Side-chain replacements in an antibody Fv modelled against a plasmid stabilization protein

A lone tryptophan on a strand marked one edge of the binding site, which was otherwise largely helical and rich in phenylalanines and acidic residues. The target was a plasmid stabilization system protein from Cyclobacteriaceae, possibly a single domain of it. All structures and binding effects described here were computed, not measured.

Target sequence: MDYEVIWTDRAFRSFEEICDYLFNFFGEKELEKFINRANSLIETIALDPRIFKKLEGREHVHHGFLHQNTTLFYKVNENEKRVYLLLFWDNRQNPFRLGLEIN

Starting Fv: VH: EVQLVESGGGVVQPGRSLRLSCAASGFKMEYYRMHWVRQAPGKGLEWVAVITRILDRTYYADSVKGRFTISRDNSKSTLYLQMNNLRAEDTAVYYCARQFHERSGSSKGNPYSLLYWGQGTLVTVSS VL: QSVLTQPPSVSAAPGQKVTISCSGSSSNIGSNSVSWYQQLPGTAPKLLIYDNSKRLSGIPDRFSGSKSGTSATLGITGLQTGDEADYYCGTYDSSNEINVFGGGTKLTVL

Numbering is sequential along each chain rather than by an antibody convention. Binder residues are marked VH or VL, and unmarked residues belong to the target. Each step was compared with the incumbent, the best design up to that point.

The starting model bound through VH. CDR-H1 lay against Phe23, Glu32 and Ile35, with VH Arg33 reaching Glu16 and Asp20. CDR-H2 covered Trp7, Phe12 and Phe15 and formed salt bridges to Asp9, Glu16 and Asp20, while CDR-H3 met the stretch from Phe23 to Phe26.

Step 1 introduced VL Asn96→Ser, and the predicted hold on the target was neither tighter nor looser. Neither side chain made a steady contact from this CDR-L3 position, so exchanging one small polar group for another probably mattered little. The incumbent was retained.

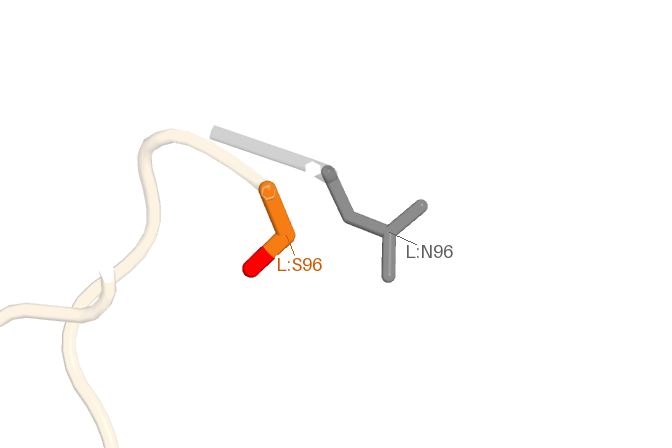
VL Asn96→Ser, with the old side chain gray and the new one orange; target residues, blue in the close-ups, are too distant to be drawn here. Each close-up shows one of several predicted models, with close polar atoms joined by dashes; the discussion ignores those that don't recur across predictions.

When VH Arg53→Thr and VH Ile54→Asn were applied in step 2, predicted binding fell sharply. In CDR-H2, the arginine had formed salt bridges with Glu16 and Asp20 and rested against Cys19, while the isoleucine had covered Phe15 and Ile35. The variant could not be placed reliably on the target, so its contacts were unknown. Removing both a complementary charge and a hydrophobic side chain was a plausible cause, and the pair was discarded.

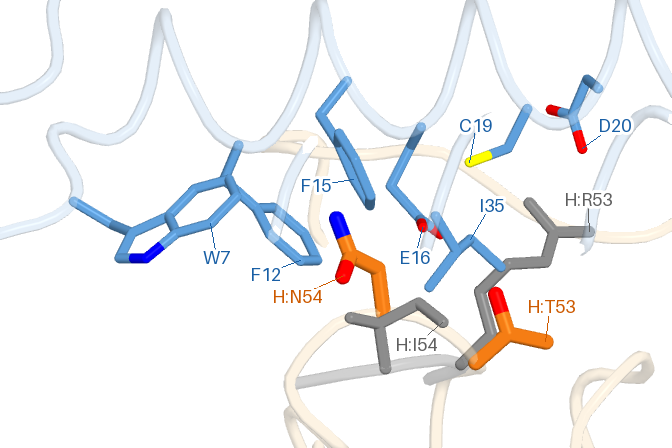
VH Arg53→Thr and VH Ile54→Asn, overlaid on the earlier pose near Phe15, Glu16, Cys19, Asp20 and Ile35.

The complex bearing VH Gly109→Ser and VH Tyr112→Met, in step 3, was predicted to be about as tight as the incumbent's. Of these CDR-H3 residues, only the glycine had even grazed the target, at Asn24, and neither new side chain made a lasting contact. Neither was kept.

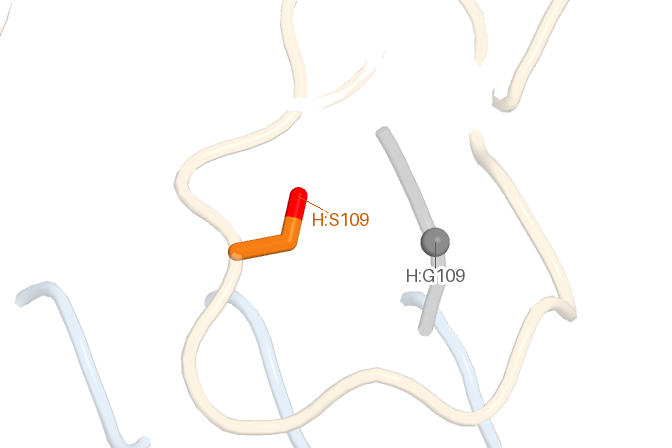
VH Gly109→Ser, with no target residue near enough to be drawn.

In step 4, VH Tyr31→Leu with VL Asn99→Gly appeared favorable to predicted binding. The CDR-H1 tyrosine had lain against Glu32 and Ile35, whereas the leucine lay against Glu28 and Glu32. VH Lys28 gained contact with Glu32, and VH Ile54 exchanged Ile35 for Trp7. The smaller side chain may have let the loops settle closer. VL position 99, in CDR-L3, had no steady contact in either form, but an indirect contribution could not be excluded. Both replacements entered the incumbent.

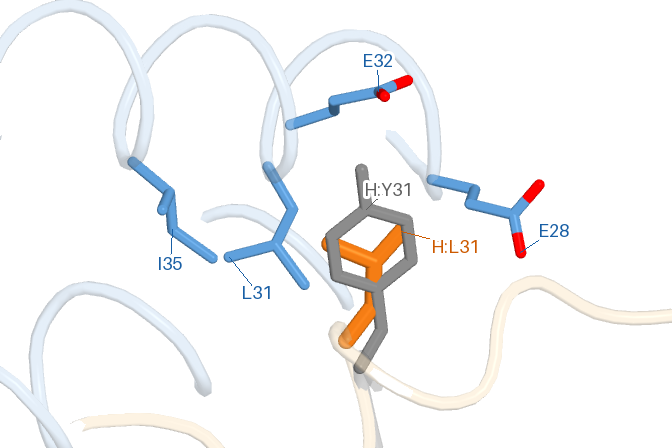
VH Tyr31→Leu beside Glu28, Leu31, Glu32 and Ile35 of the target.

Step 5 combined VH Arg53→Lys with VH Arg103→Gly, and the modelled hold was looser. The lysine kept the salt bridge to Asp20 but lost Glu16 and Cys19, consistent with a compact amine spanning two carboxylates less readily than a broad guanidinium group. In CDR-H3, VH Arg103 had rested on Asn24 and Phe25, whereas glycine only brushed Asn24. Either loss could have outweighed the few contacts gained elsewhere, and the variant was set aside.

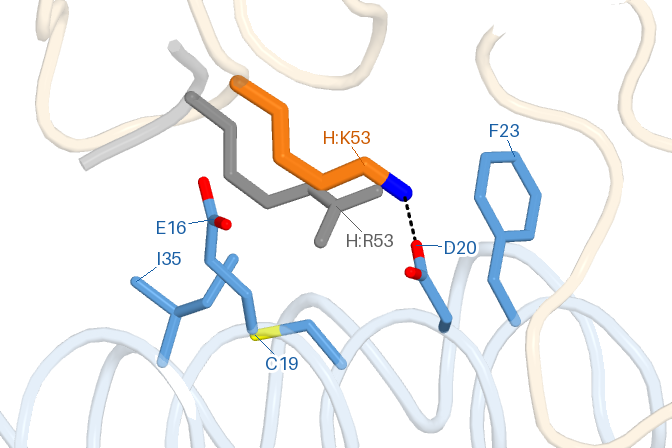
VH Arg53→Lys near Glu16, Cys19 and Asp20.

With VH Arg103→Leu and VH Ser104→Tyr in step 6, computed binding went down. The leucine met Phe26 in place of the arginine's Asn24 and Phe25. The tyrosine formed a backbone hydrogen bond with Asn24, which the serine had scarcely reached, but such a bond requires no aromatic ring. The loss of packing on Phe25 may have been the greater effect. The incumbent stood.

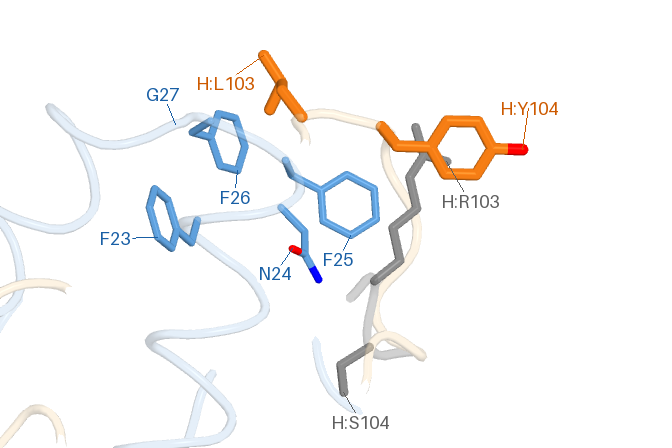
VH Arg103→Leu and VH Ser104→Tyr along the target segment from Phe23 to Gly27.

The complex carrying VH Thr52→Ser, in step 7, was predicted to be tighter than the incumbent's. Both side chains sat against Phe12 from CDR-H2, so the contacts did not explain the gain. Serine keeps the hydroxyl but lacks threonine's methyl group, and may have fitted more easily beside the ring. This replacement was carried forward.

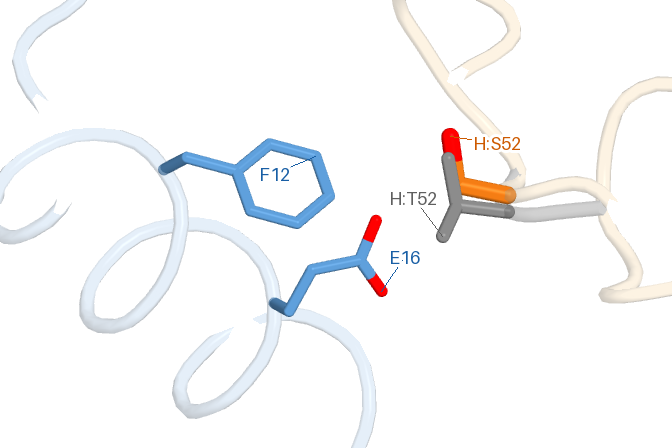
VH Thr52→Ser beside Phe12 and Glu16.

In step 8, VH Leu31→Met with VH Arg33→Asp seemed strongly unfavorable to modelled binding. The methionine kept Glu28 and Glu32 and added target Leu31. The aspartate, however, made no steady contact where the CDR-H1 arginine had bridged Glu16 and Asp20. VH Arg53 also shifted from Glu16 and Cys19 toward Phe23 and target Leu31, and VH Ser52 left Phe12. Reversing a charge opposite two carboxylates was the likelier cause, though it was not tested alone. Both replacements were dropped.

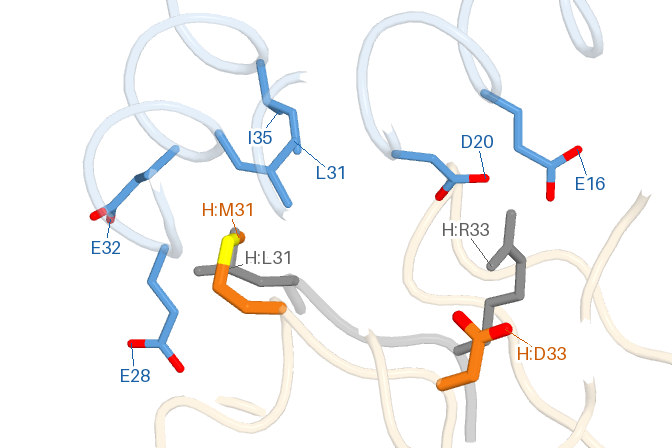
VH Leu31→Met and VH Arg33→Asp with Glu16, Asp20, Glu28, Leu31 and Glu32 of the target.

Step 9 made VH His101→Tyr and VH Glu102→Asp in CDR-H3, and the predicted hold was essentially unchanged. The tyrosine retained the histidine's contact with Phe23 and added Asp20. The aspartate gained a backbone hydrogen bond to Asn24, where the glutamate had only skimmed Phe23 and Asn24. These added contacts brought no evident benefit and the pair was not adopted.

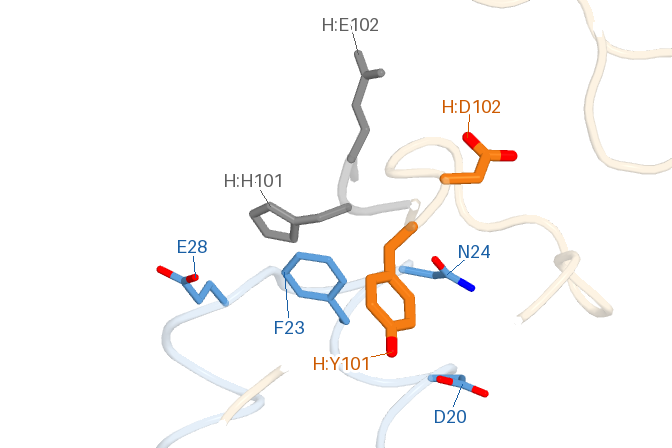
VH His101→Tyr and VH Glu102→Asp near Asp20, Phe23 and Asn24.

When VH Arg57→Val was applied in step 10, predicted binding declined. The CDR-H2 arginine had formed a salt bridge with Asp9, hydrogen-bonded to the Trp7 backbone and lain against Phe12. Valine kept only the last of these, and VH Ile54 lost its own contact with Phe12. A short hydrophobic group apparently could not substitute for arginine's reach and charge, so the arginine stayed.

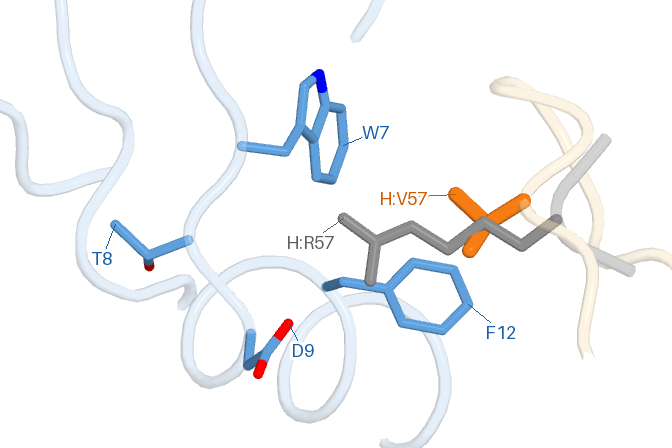
VH Arg57→Val beside Trp7, Thr8, Asp9 and Phe12.

The complex with VH Pro111→Val, in step 11, was computed to be little different from the incumbent's. Valine packed against Asp20, which the CDR-H3 proline had only grazed, but a nonpolar group presumably had little to offer a carboxylate. The proline was retained.

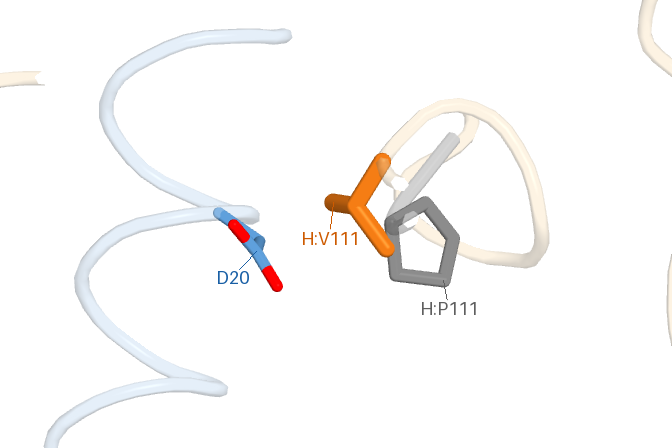
VH Pro111→Val next to Asp20.

In step 12, VH Leu31→Tyr with VH His101→Met appeared unfavorable to predicted binding. The restored tyrosine gave up Glu28, kept Glu32, regained Ile35 and hydrogen-bonded to Asn36, while methionine met Phe23 as histidine had. Elsewhere, VH Tyr32 lost Phe23 and VH Leu55 lost Phe12, although a like-charge approach of VH Glu30 to Glu32 was relieved. Together with step 4, this suggested that leucine allowed better packing across the site, but neither step isolated it. The incumbent was kept.

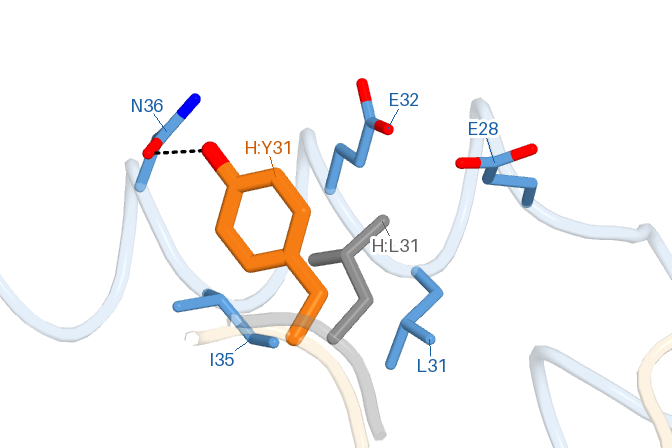
VH Leu31→Tyr among Glu28, Glu32, Ile35 and Asn36.

Step 13 paired VH Arg57→Ser with VH Gly105→Asp, and the modelled hold was much looser. Serine lost the bonds to Asp9 and Trp7 and scarcely reached Phe12, while VH Ile54 left Phe12 and gained Asn39. In CDR-H3, the glycine's backbone hydrogen bond with Asn24 gave way to a marginal contact between aspartate and Phe25. The drop exceeded that of step 10, perhaps because serine covered Phe12 less well than valine, or because aspartate disturbed the loop. Neither was retained.

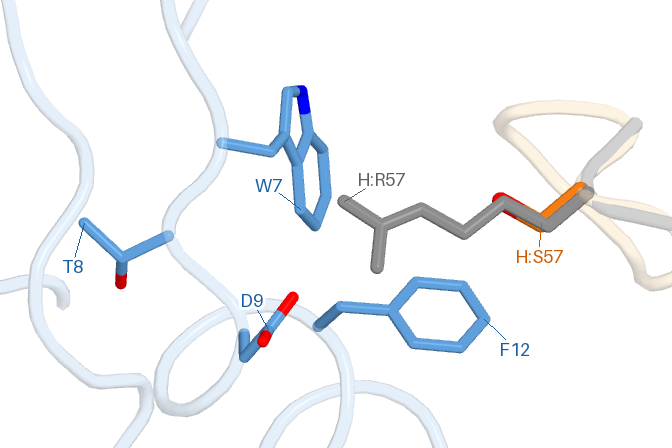
VH Arg57→Ser beside Trp7, Thr8, Asp9 and Phe12.

With VH Lys28→Val and VH Phe100→Tyr in step 14, computed binding dropped steeply. The CDR-H1 lysine had packed against Glu32 and formed a salt bridge with it, whereas valine barely reached Glu28 and Glu32. Neither aromatic residue at VH position 100, in CDR-H3, touched the target steadily. The lost charge pair was the more direct explanation, although an effect of the tyrosine on loop shape remained possible. The variant was rejected.

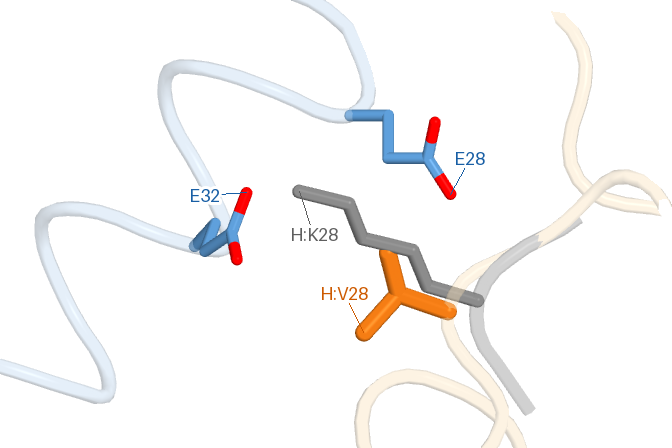
VH Lys28→Val near Glu28 and Glu32.

The complex bearing VH Phe100→Asn and VH Ser113→Ala, in step 15, was predicted to be tighter than the incumbent's. Neither CDR-H3 position had made a steady contact before, and afterward only the asparagine brushed Phe23. Elsewhere, VH Tyr32 gained packing on Glu28, VH Arg53 on Glu16 and VH Gln99 on Phe23, while VH His101 lost its packing on Phe23 and VH Arg57 its hydrogen bond to Trp7. The benefit was probably indirect, through a reseating of the loops, and could not be assigned to either replacement. Both joined the incumbent.

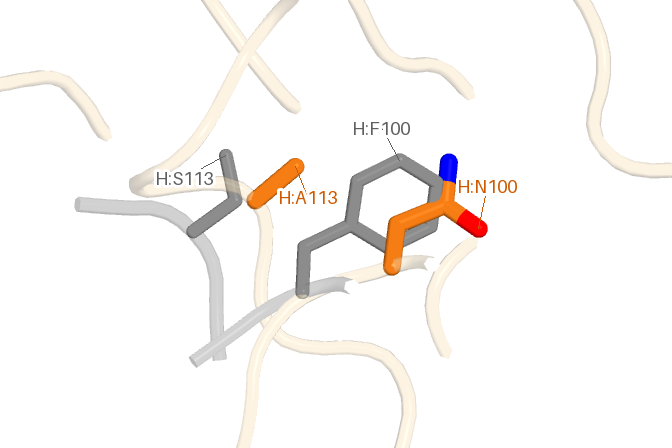
VH Phe100→Asn and VH Ser113→Ala, with no target residue close enough to be drawn.

In step 16, VH Ser52→Asp seemed highly unfavorable to modelled binding. Aspartate still touched Phe12 but brought a negative charge close to Glu16. Packing was lost between VH Arg53 and Glu16, VH Ile54 and Phe12, and VH Gln99 and Phe23, although VH Ile54 regained Ile35 and VH His101 regained Phe23. Since the neutral serine and threonine had both been accommodated, charge repulsion was the probable cause. The serine remained.

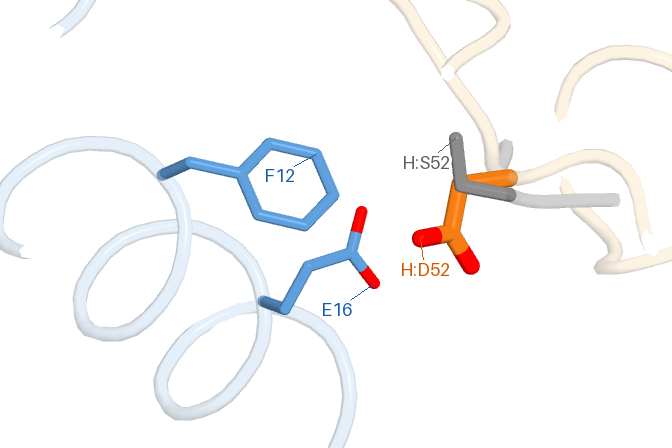
VH Ser52→Asp beside Phe12 and Glu16.

Step 17 introduced VH Phe27→Leu and VH Arg103→Phe, and the predicted hold was looser. At VH position 27, in CDR-H1, a marginal contact with Glu28 disappeared. At VH position 103, phenylalanine packed against Asn24 and Phe25 but could not supply the arginine's hydrogen bond to the Phe25 backbone, and VH Gln99 lost Phe23. Aromatic contact may have been a poor trade for that bond, though altered support of CDR-H1 could also have contributed. The pair was not kept.

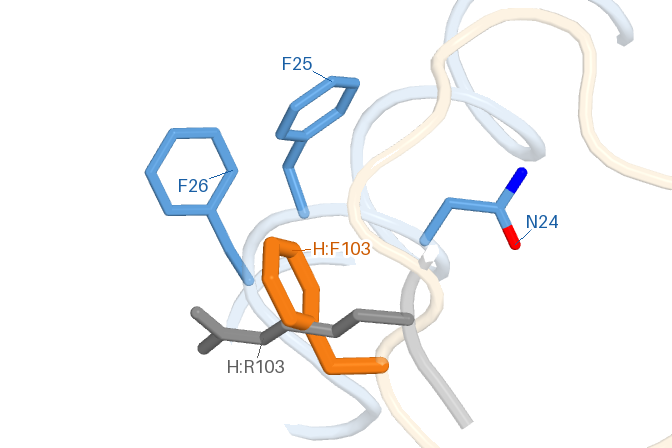
VH Arg103→Phe near Asn24, Phe25 and Phe26.

When VH His101→Tyr and VH Arg103→Gly were applied in step 18, predicted binding decreased. Tyrosine covered Phe23, which histidine now only grazed, but glycine gave up both the packing and the hydrogen bond at Phe25, leaving faint contacts with Phe23, Asn24 and Gly27. Because the tyrosine had been tolerated in the step 9 pair, removal of the arginine was the likelier cause. The incumbent was unchanged.

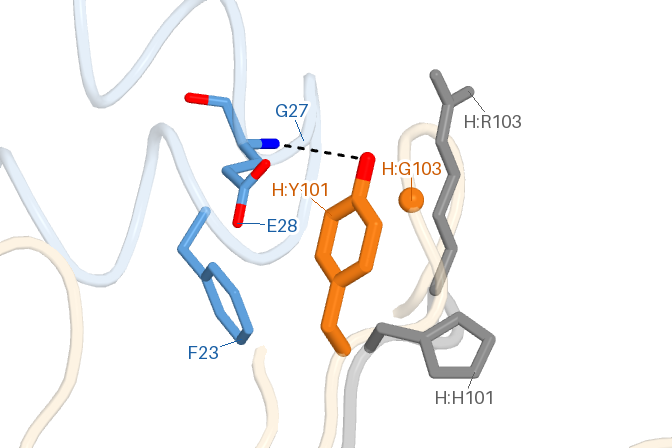
VH His101→Tyr and VH Arg103→Gly near Phe23, Gly27 and Glu28.

The best design overall was that of step 15, carrying VH Tyr31→Leu, VH Thr52→Ser, VH Phe100→Asn, VH Ser113→Ala and VL Asn99→Gly. It was predicted to bind far better than the starting Fv, and its interface was modelled with confidence.

Final Fv: VH: EVQLVESGGGVVQPGRSLRLSCAASGFKMELYRMHWVRQAPGKGLEWVAVISRILDRTYYADSVKGRFTISRDNSKSTLYLQMNNLRAEDTAVYYCARQNHERSGSSKGNPYALLYWGQGTLVTVSS VL: QSVLTQPPSVSAAPGQKVTISCSGSSSNIGSNSVSWYQQLPGTAPKLLIYDNSKRLSGIPDRFSGSKSGTSATLGITGLQTGDEADYYCGTYDSSNEIGVFGGGTKLTVL

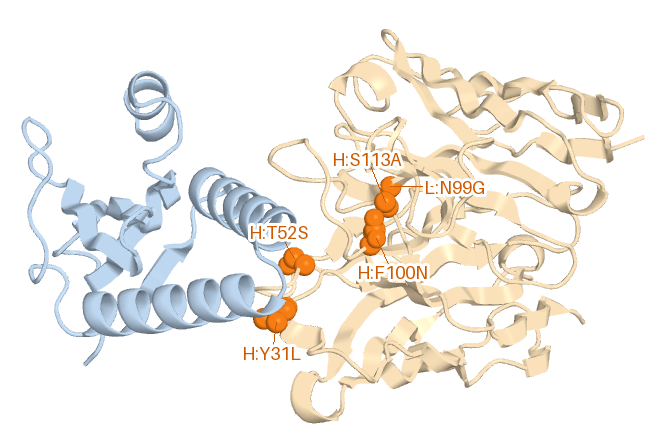
The final complex, with the target pale blue, the binder pale orange and side chains that differ from the start shown as orange spheres.

Overall, the predictions favored long basic side chains opposite the target's acids: VH Arg33 and VH Arg53 at Glu16 and Asp20, VH Arg57 at Asp9, and VH Lys28 at Glu32. The aromatic patch of Trp7, Phe12 and Phe15 was covered by hydrophobic VH Ile54 and VH Leu55, with a small neutral serine preferred at VH position 52. Phe23 was met by VH Tyr32 and VH Gln99, and Asn24 by hydrogen bonds from VH Ser104 and VH Ser106. At Phe25 the models favored VH Arg103, which could both pack and donate a hydrogen bond. Leucine at VH position 31 and asparagine at VH position 100 accompanied predicted gains. Of these preferences, only those at VH positions 52 and 57 were tested by single replacements.

The predictions argued against acidic residues near Glu16 and Asp20 and against shortening or neutralizing the basic side chains, and even lysine at VH position 53 appeared only in a less favorable variant. They also gave little reason to pursue extra peripheral contacts at the expense of the salt bridges or the packing around Phe12.